Designing a minibinder against flavin reductase

A proline on the surface of an Actinomycetota flavin reductase sits at the center of this binding site. Its ring offers a small nonpolar surface, flanked by an arginine on one side and a second proline on the other. Facing it is a minibinder of 63 residues with three helices.

Target sequence: MIGRMVAPDELRGLMRHWPHGVSVLTVDFEGNRMGVTVSSLVSLSLDPPLVGVSIGKSASCYEILRRSGAWAVSLLGGDQGELAARFASGRPPIVHWDSVAVHEGQLAPLIDGAVGWIEATTRAEHDAGDHTFFIGDVVAIEHGHAKSALMYRESTYHRL

Starting binder sequence: NYSEEARQEAKEFMAEQMALRGEPFSQEDFDIIFNYAVNKFPGISDEEFLKRYRKAFLKSFKV

Predicted starting complex, target first:
């Protein structure tokens, strides 16, 4: 029937087949560091330079992200699947950072070994049902040395 | 630094919290977290340490 909303499991099932780039969004707010694996990073505009990311309202990082207004995204390299799984997990946040090599960005820690890094300040927040879509003004970029990228498809991480 | 009894109580607290979240318990994760807490809260009683440990543990999920 045209106009009916599909069931959540139907949408999830279809989107599982779509290949997603994998990144870790990081914040540092009042001395607290949080990171979360995201596959929703999208390039929105070149002029002005904007990116977008969708974050679940129930995610542990959701409130700190909103309060910070400043964040970074590490575009993970193909060898970083285990790190991606760690920052996607419900394991205690302190464990997420254990033995993770970083360098300090202007706004947030940057995870070493990535394809590159984006640092942004929140330009707008848009309600997206059980998520909020954050639009960020890109204030810094850095190119990394990773030769391959990380992809997420069929609930599994792949080297691309 | 802290008694074995305090360590066991901290471990049982973490196991309970991970179960409530539908997550498996990991001894390796506990060791990392416990060492972090010991370094963060030195020089206090077992009872006060456990109080601060539980509070910090729960707060880490909300920040």

That proline is the target's P92, at the end of a loop that includes G90 and R91. A helix carrying P93, I94 and V95 follows. At the start, binder residues M18, I33, F57 and F61 surround P92, while the binder's tail reaches the target's N32 and I64.

All structures and effects on binding here are computed predictions, and none is measured. Each design makes one mutation in the baseline, the best binder so far, and the mutation carries forward only if it improves on that baseline.

Design 1. The binder's I33, in helix 2, rests against target P92 and V95. Is binding preserved with I to V at position 33? Result: Preserved and greatly improved in the prediction, so this becomes the baseline. V33 keeps P92 and trades V95 for I94, while the binder's neighboring I32 picks up V95. Valine is one carbon smaller, which may let the helix settle more snugly.

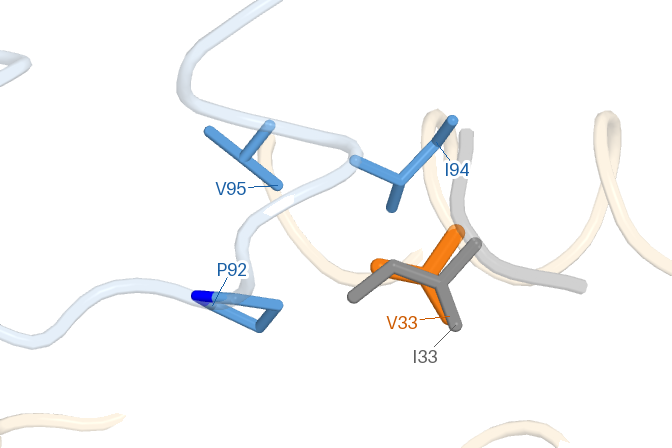
I to V at position 33, with the old side chain in gray, the new one in orange, and target P92, I94 and V95 in blue. These views use one predicted model apiece and draw its polar contacts as dashes; some don't hold up in repeat predictions, and the text doesn't count them.

Design 2. At the binder's tail, V63 touches target N32, M34 and I64. What should we expect from V to H at position 63? Result: Binding is likely comparable to the baseline. Histidine keeps those neighbors, and a backbone hydrogen bond to target R67 appears. A chain end is often mobile, which could explain why the bond adds little.

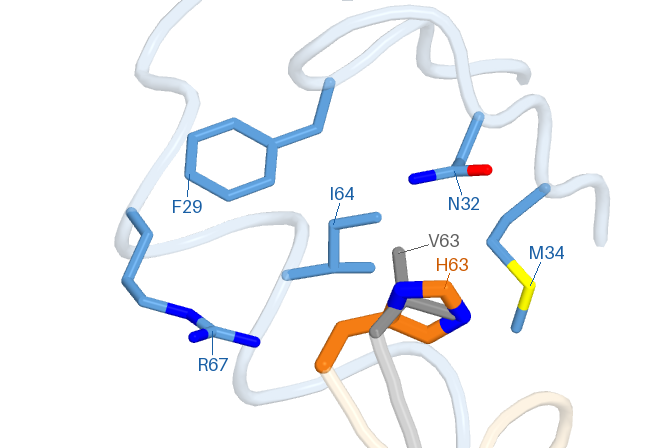
V to H at position 63, with target F29, N32, M34, I64 and R67.

Design 3. Could V to Q at position 63, replacing the same valine beside target N32, M34 and I64, boost affinity? Result: No, predicted binding stays level. Glutamine hydrogen bonds to N32 and keeps I64 but loses M34. The position seems tolerant of both polar and nonpolar side chains, and valine stays.

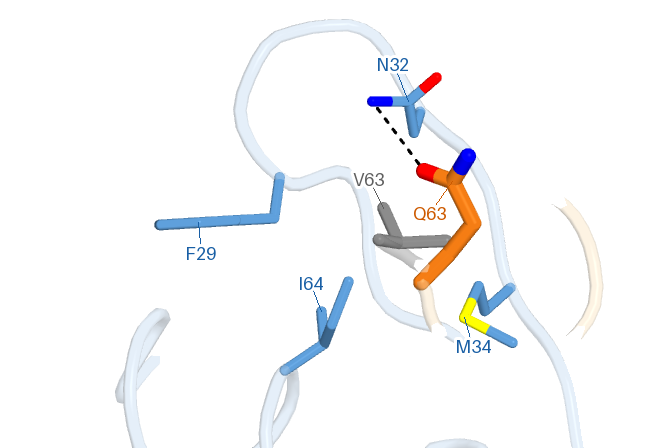
V to Q at position 63, with target F29, N32, M34 and I64.

Design 4. The binder's F61, in helix 3, lies against target P92 and P93. Does binding hold up with F to Y at position 61? Result: Yes, it is predicted to improve, and Y61 joins V33 in the baseline. Tyrosine keeps both prolines, reaches target R91 and hydrogen bonds to the backbone of target G90. Binder E23 also gains target S89. The added hydroxyl probably secures the ring to the loop without sacrificing its packing.

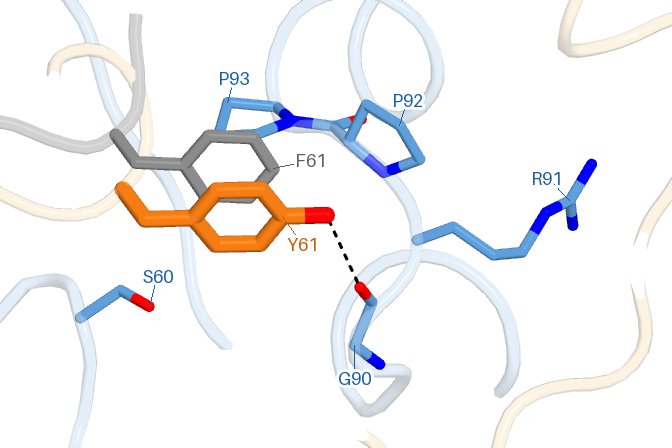
F to Y at position 61, with target S60, G90, R91, P92 and P93.

Design 5. In helix 2, the binder's D29 forms a salt bridge with target R91 and touches V95. How should D to F at position 29 compare with the baseline? Result: Binding is likely much weaker. The binder adopts a different pose, with the new ring against the target's F29, N32, I64, P93 and I94. These contacts apparently cannot make up for the charge pair, which may help orient the binder.

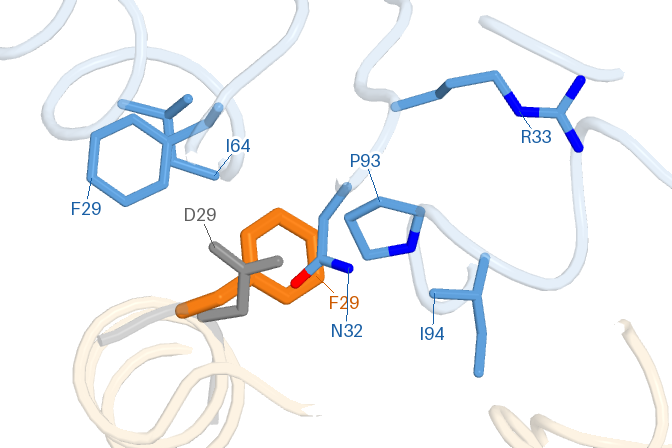
D to F at binder position 29, shown as an overlay with target F29, N32, R33, I64, P93 and I94.

Design 6. Farther along helix 2, the binder's N39 makes no consistent contact with the target. Could N to K at position 39 strengthen binding? Result: No, it likely stays about the same. Lysine finds no lasting partner either, so its charge presumably lies too far from the target to matter.

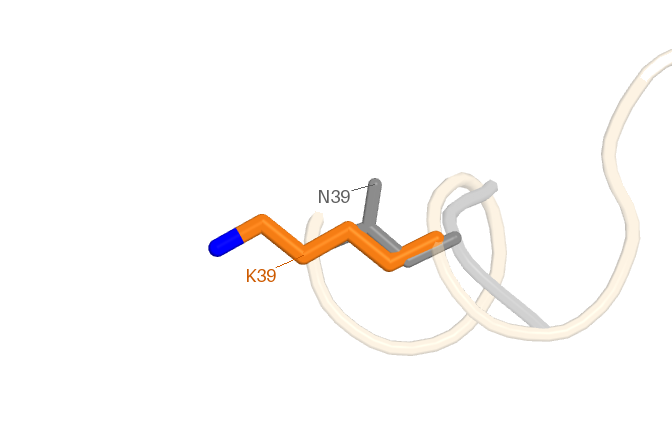
N to K at position 39, with no target residue near enough to draw.

Design 7. The binder's I32, also in helix 2, sits against target V95 and D98. Is binding retained with I to D at position 32? Result: No, predicted binding falls sharply. The binder cannot be placed reliably, so its new contacts are unknown. A plausible reason is that aspartate removes nonpolar packing and brings a negative charge close to that of D98.

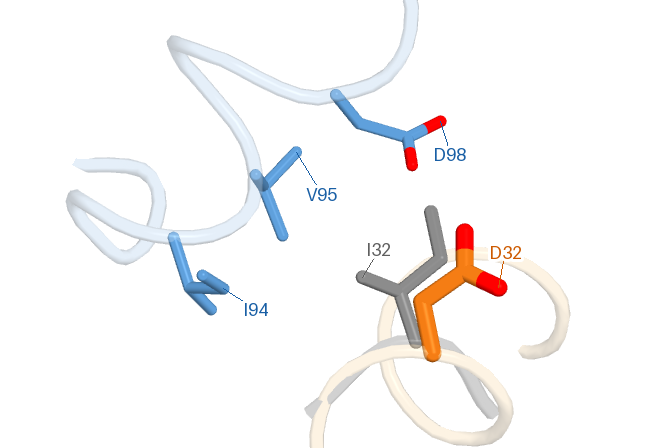
I to D at position 32, overlaid on the baseline pose with target I94, V95 and D98.

Design 8. What is the outlook for D to I at position 29, replacing the aspartate that pairs with target R91 and touches V95? Result: Binding is expected to be far below the baseline. No dependable pose emerges. Isoleucine could in principle suit V95, but it has no charge to offer R91, and that is probably the greater need.

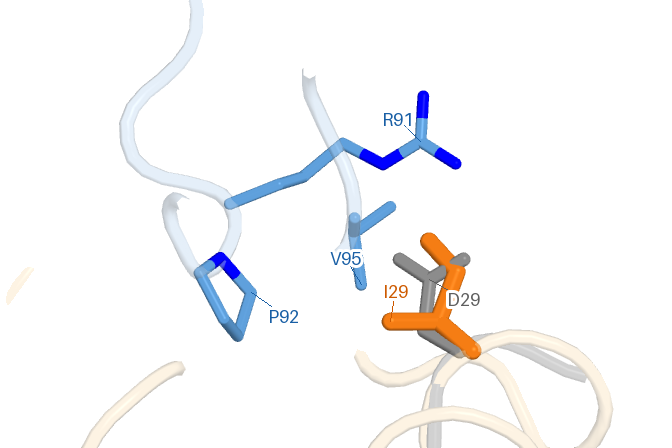
D to I at position 29, overlaid on the baseline pose with target R91, P92 and V95.

Design 9. The binder's S60, in helix 3, touches target P93. Could S to I at position 60 raise affinity? Result: No, it likely lowers it a great deal. Isoleucine still meets P93, but binder Y61 loses target R91 and P93, and binder E23 loses target S89. The larger side chain seems to disturb the seating of the tyrosine next door.

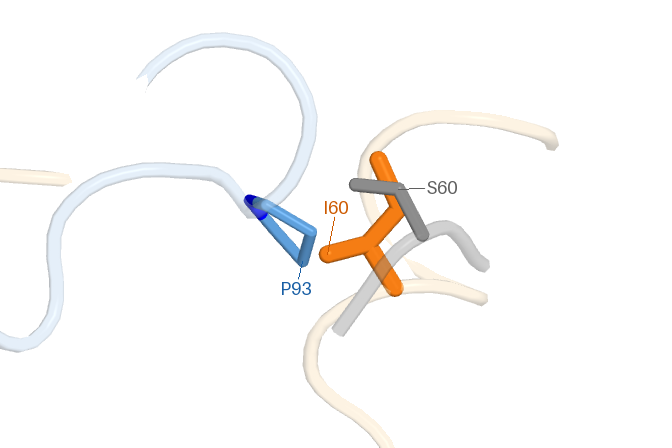
S to I at position 60, with target P93.

Design 10. From the loop after helix 1, the binder's E23 touches target S89 and G90 and hydrogen bonds to the G90 backbone. Is binding maintained with E to T at position 23? Result: No, it is predicted to weaken. Threonine touches target G90 and R91 but makes no such bond, perhaps because it is too short. Binder Y61 also loses R91, and binder V63 loses target N32.

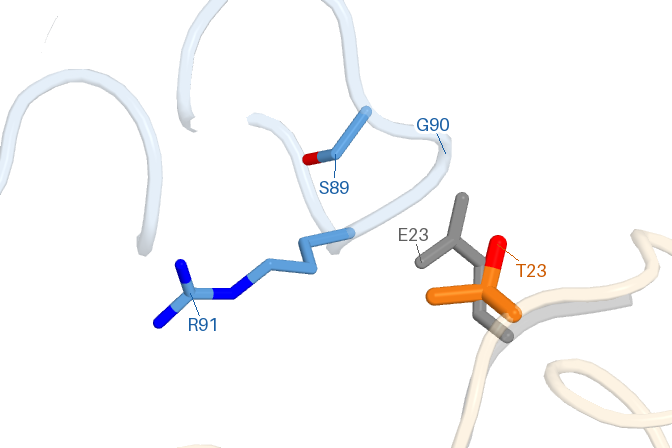
E to T at position 23, with target S89, G90 and R91.

Design 11. What should follow from E to L at position 23, replacing the same glutamate at target S89 and G90? Result: Binding is likely severely impaired. Leucine touches only G90, while binder M14 loses target P92 and binder Y61 loses R91. Its side chain cannot form hydrogen bonds, so it may suit this polar edge even less than threonine does.

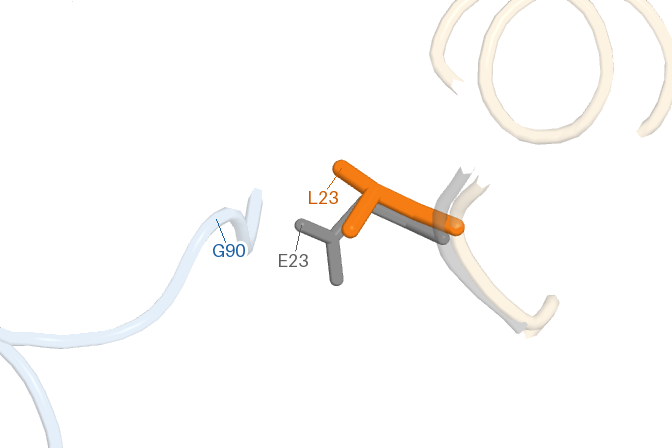
E to L at position 23, shown as an overlay with target G90.

Design 12. Could D to M at position 29, in place of the aspartate facing target R91 and V95, tighten binding? Result: No, a large loss is predicted. The binder's placement is uncertain. Aromatic, branched and flexible nonpolar side chains all fare badly here, which points to the missing charge more than to any one shape.

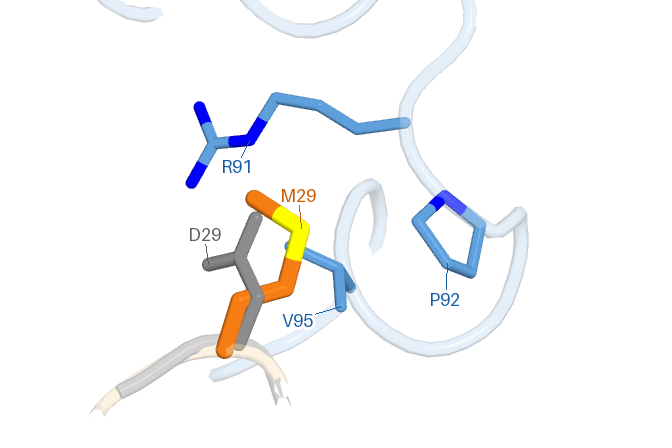
D to M at position 29, overlaid on the baseline pose with target R91, P92 and V95.

Design 13. Is binding preserved with S to V at position 60, replacing the serine beside target P93? Result: No, predicted binding is greatly reduced. Valine keeps P93, but as with isoleucine, binder Y61 loses R91 and P93 and binder E23 loses S89. Even a modest branched side chain appears to crowd this spot.

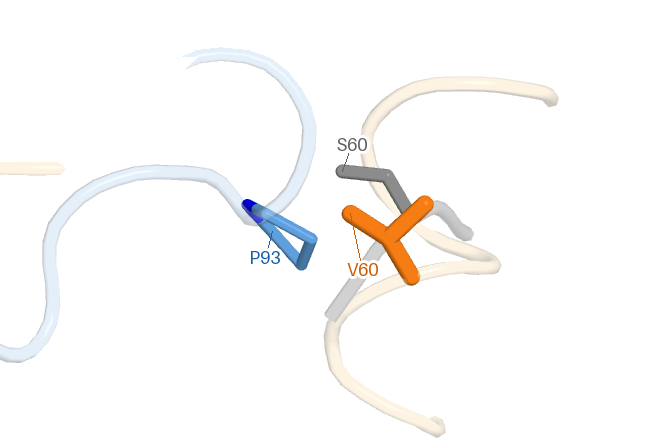
S to V at position 60, with target P93.

Design 14. The binder's M18 reaches from helix 1 to target P92. How is M to F at position 18 expected to fare? Result: It likely binds far less well than the baseline. There is no trustworthy pose to show why. Methionine can bend to fit around the proline, and a rigid ring may be too bulky for the same space.

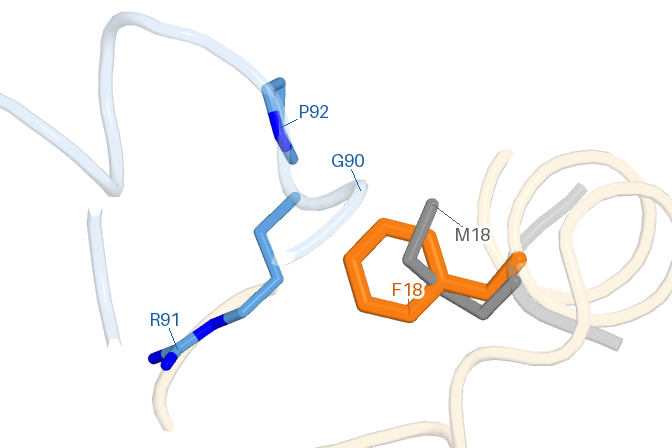
M to F at position 18, with target G90, R91 and P92.

Design 15. The binder's Y61 lies against target R91, P92 and P93 and hydrogen bonds to the G90 backbone. Could Y to H at position 61 boost binding? Result: No, it likely weakens it substantially. Histidine keeps only P92, while binder E23 and V63 lose target S89 and N32, respectively. The smaller, more polar ring probably cannot cover both prolines or reach G90.

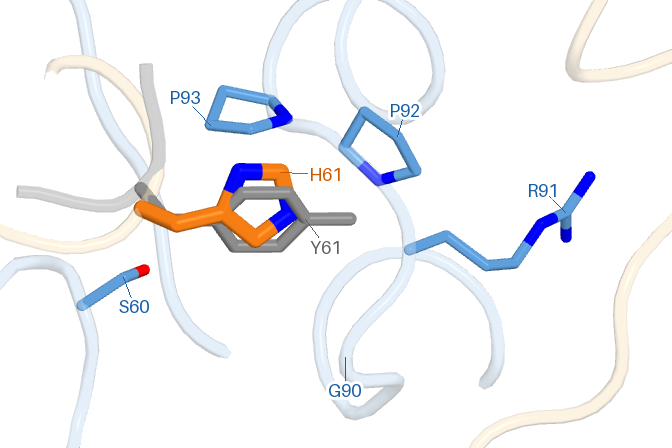
Y to H at position 61, with target S60, G90, R91, P92 and P93.

Design 16. Late in helix 1, the binder's R21 only grazes target G90. Does binding hold with R to P at position 21? Result: No, it is predicted to drop steeply. The variant has no well-defined placement. So slight a contact hardly explains the loss, but proline lacks the backbone hydrogen a helix relies on and may distort the approach to the binder's E23 loop.

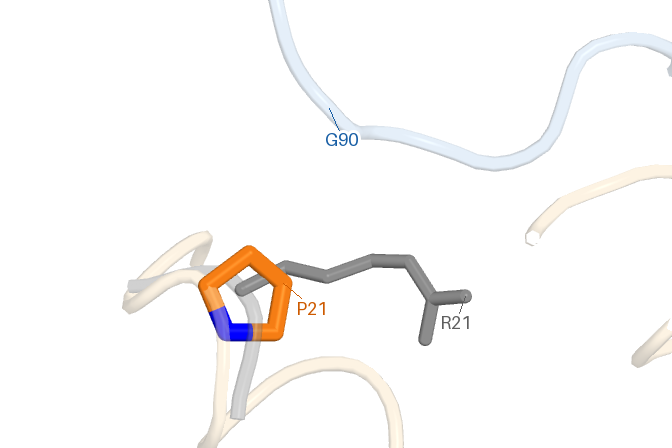
R to P at position 21, overlaid on the baseline pose with target G90.

Design 17. The binder's K62, in the tail after helix 3, has no regular partner on the target. What should we expect from K to G at position 62? Result: Binding is likely much improved, and this becomes the baseline. Glycine only brushes target N32 and I64, but the pose shifts. Binder D29 adds packing against target R91, and binder S60 gains I94. Meanwhile, binder M14 loses P92, and binder E23 loses S89 and its hydrogen bond to G90. These exchanges do not clearly explain the gain, though glycine's flexible backbone may let the binder seat with less strain.

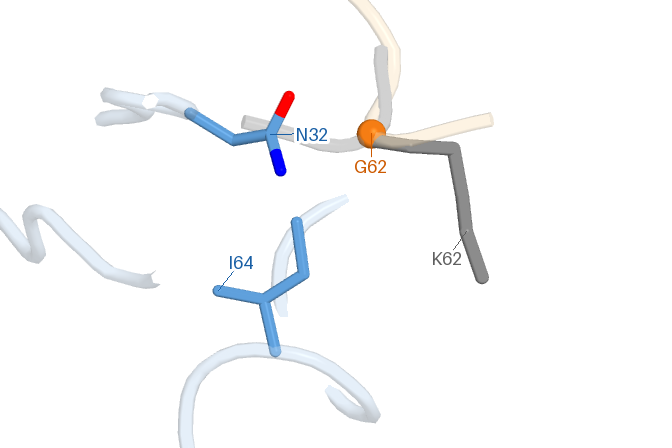
K to G at position 62, shown as an overlay with target N32 and I64.

The best binder overall is design 17, which combines I to V at position 33, F to Y at position 61 and K to G at position 62. It is predicted to bind far better than the start, and its interface is modelled with confidence.

Final binder sequence: NYSEEARQEAKEFMAEQMALRGEPFSQEDFDIVFNYAVNKFPGISDEEFLKRYRKAFLKSYGV

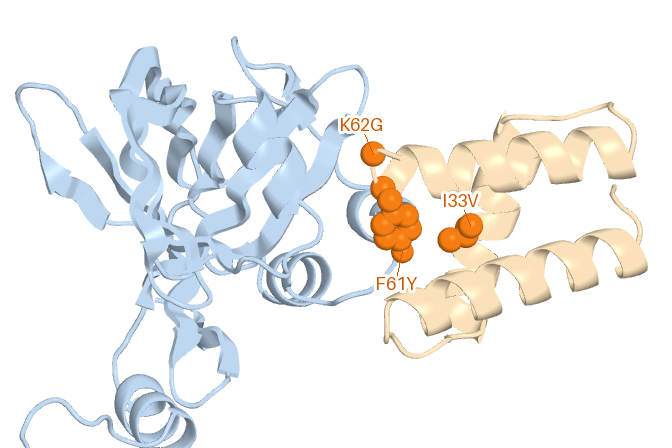
The final complex, with the target in pale blue, the binder in pale orange and the side chains that differ from the start as orange spheres.

So what does this target want? The predictions favor closely fitted, largely nonpolar packing over its stretch from P92 to V95. The binder's M18, V33, F57 and Y61 surround P92, its V33, Y36 and S60 meet I94, and its I32 covers V95. Size matters here: valine is preferred to isoleucine at position 33, methionine to phenylalanine at 18, and serine to valine or isoleucine at 60. Tyrosine is the best ring tried at 61, although in the final pose its clear role is packing against the two prolines.

Around that core, the predictions favor aspartate at binder position 29 to pair with target R91, glutamate at 23 beside target G90, and glycine at 62 in the tail. Positions 39 and 63 tolerate the mutations tried. The changes to avoid are nonpolar replacements at 29, threonine or leucine at 23, a negative charge at 32 next to target D98, and proline at 21 in the first helix.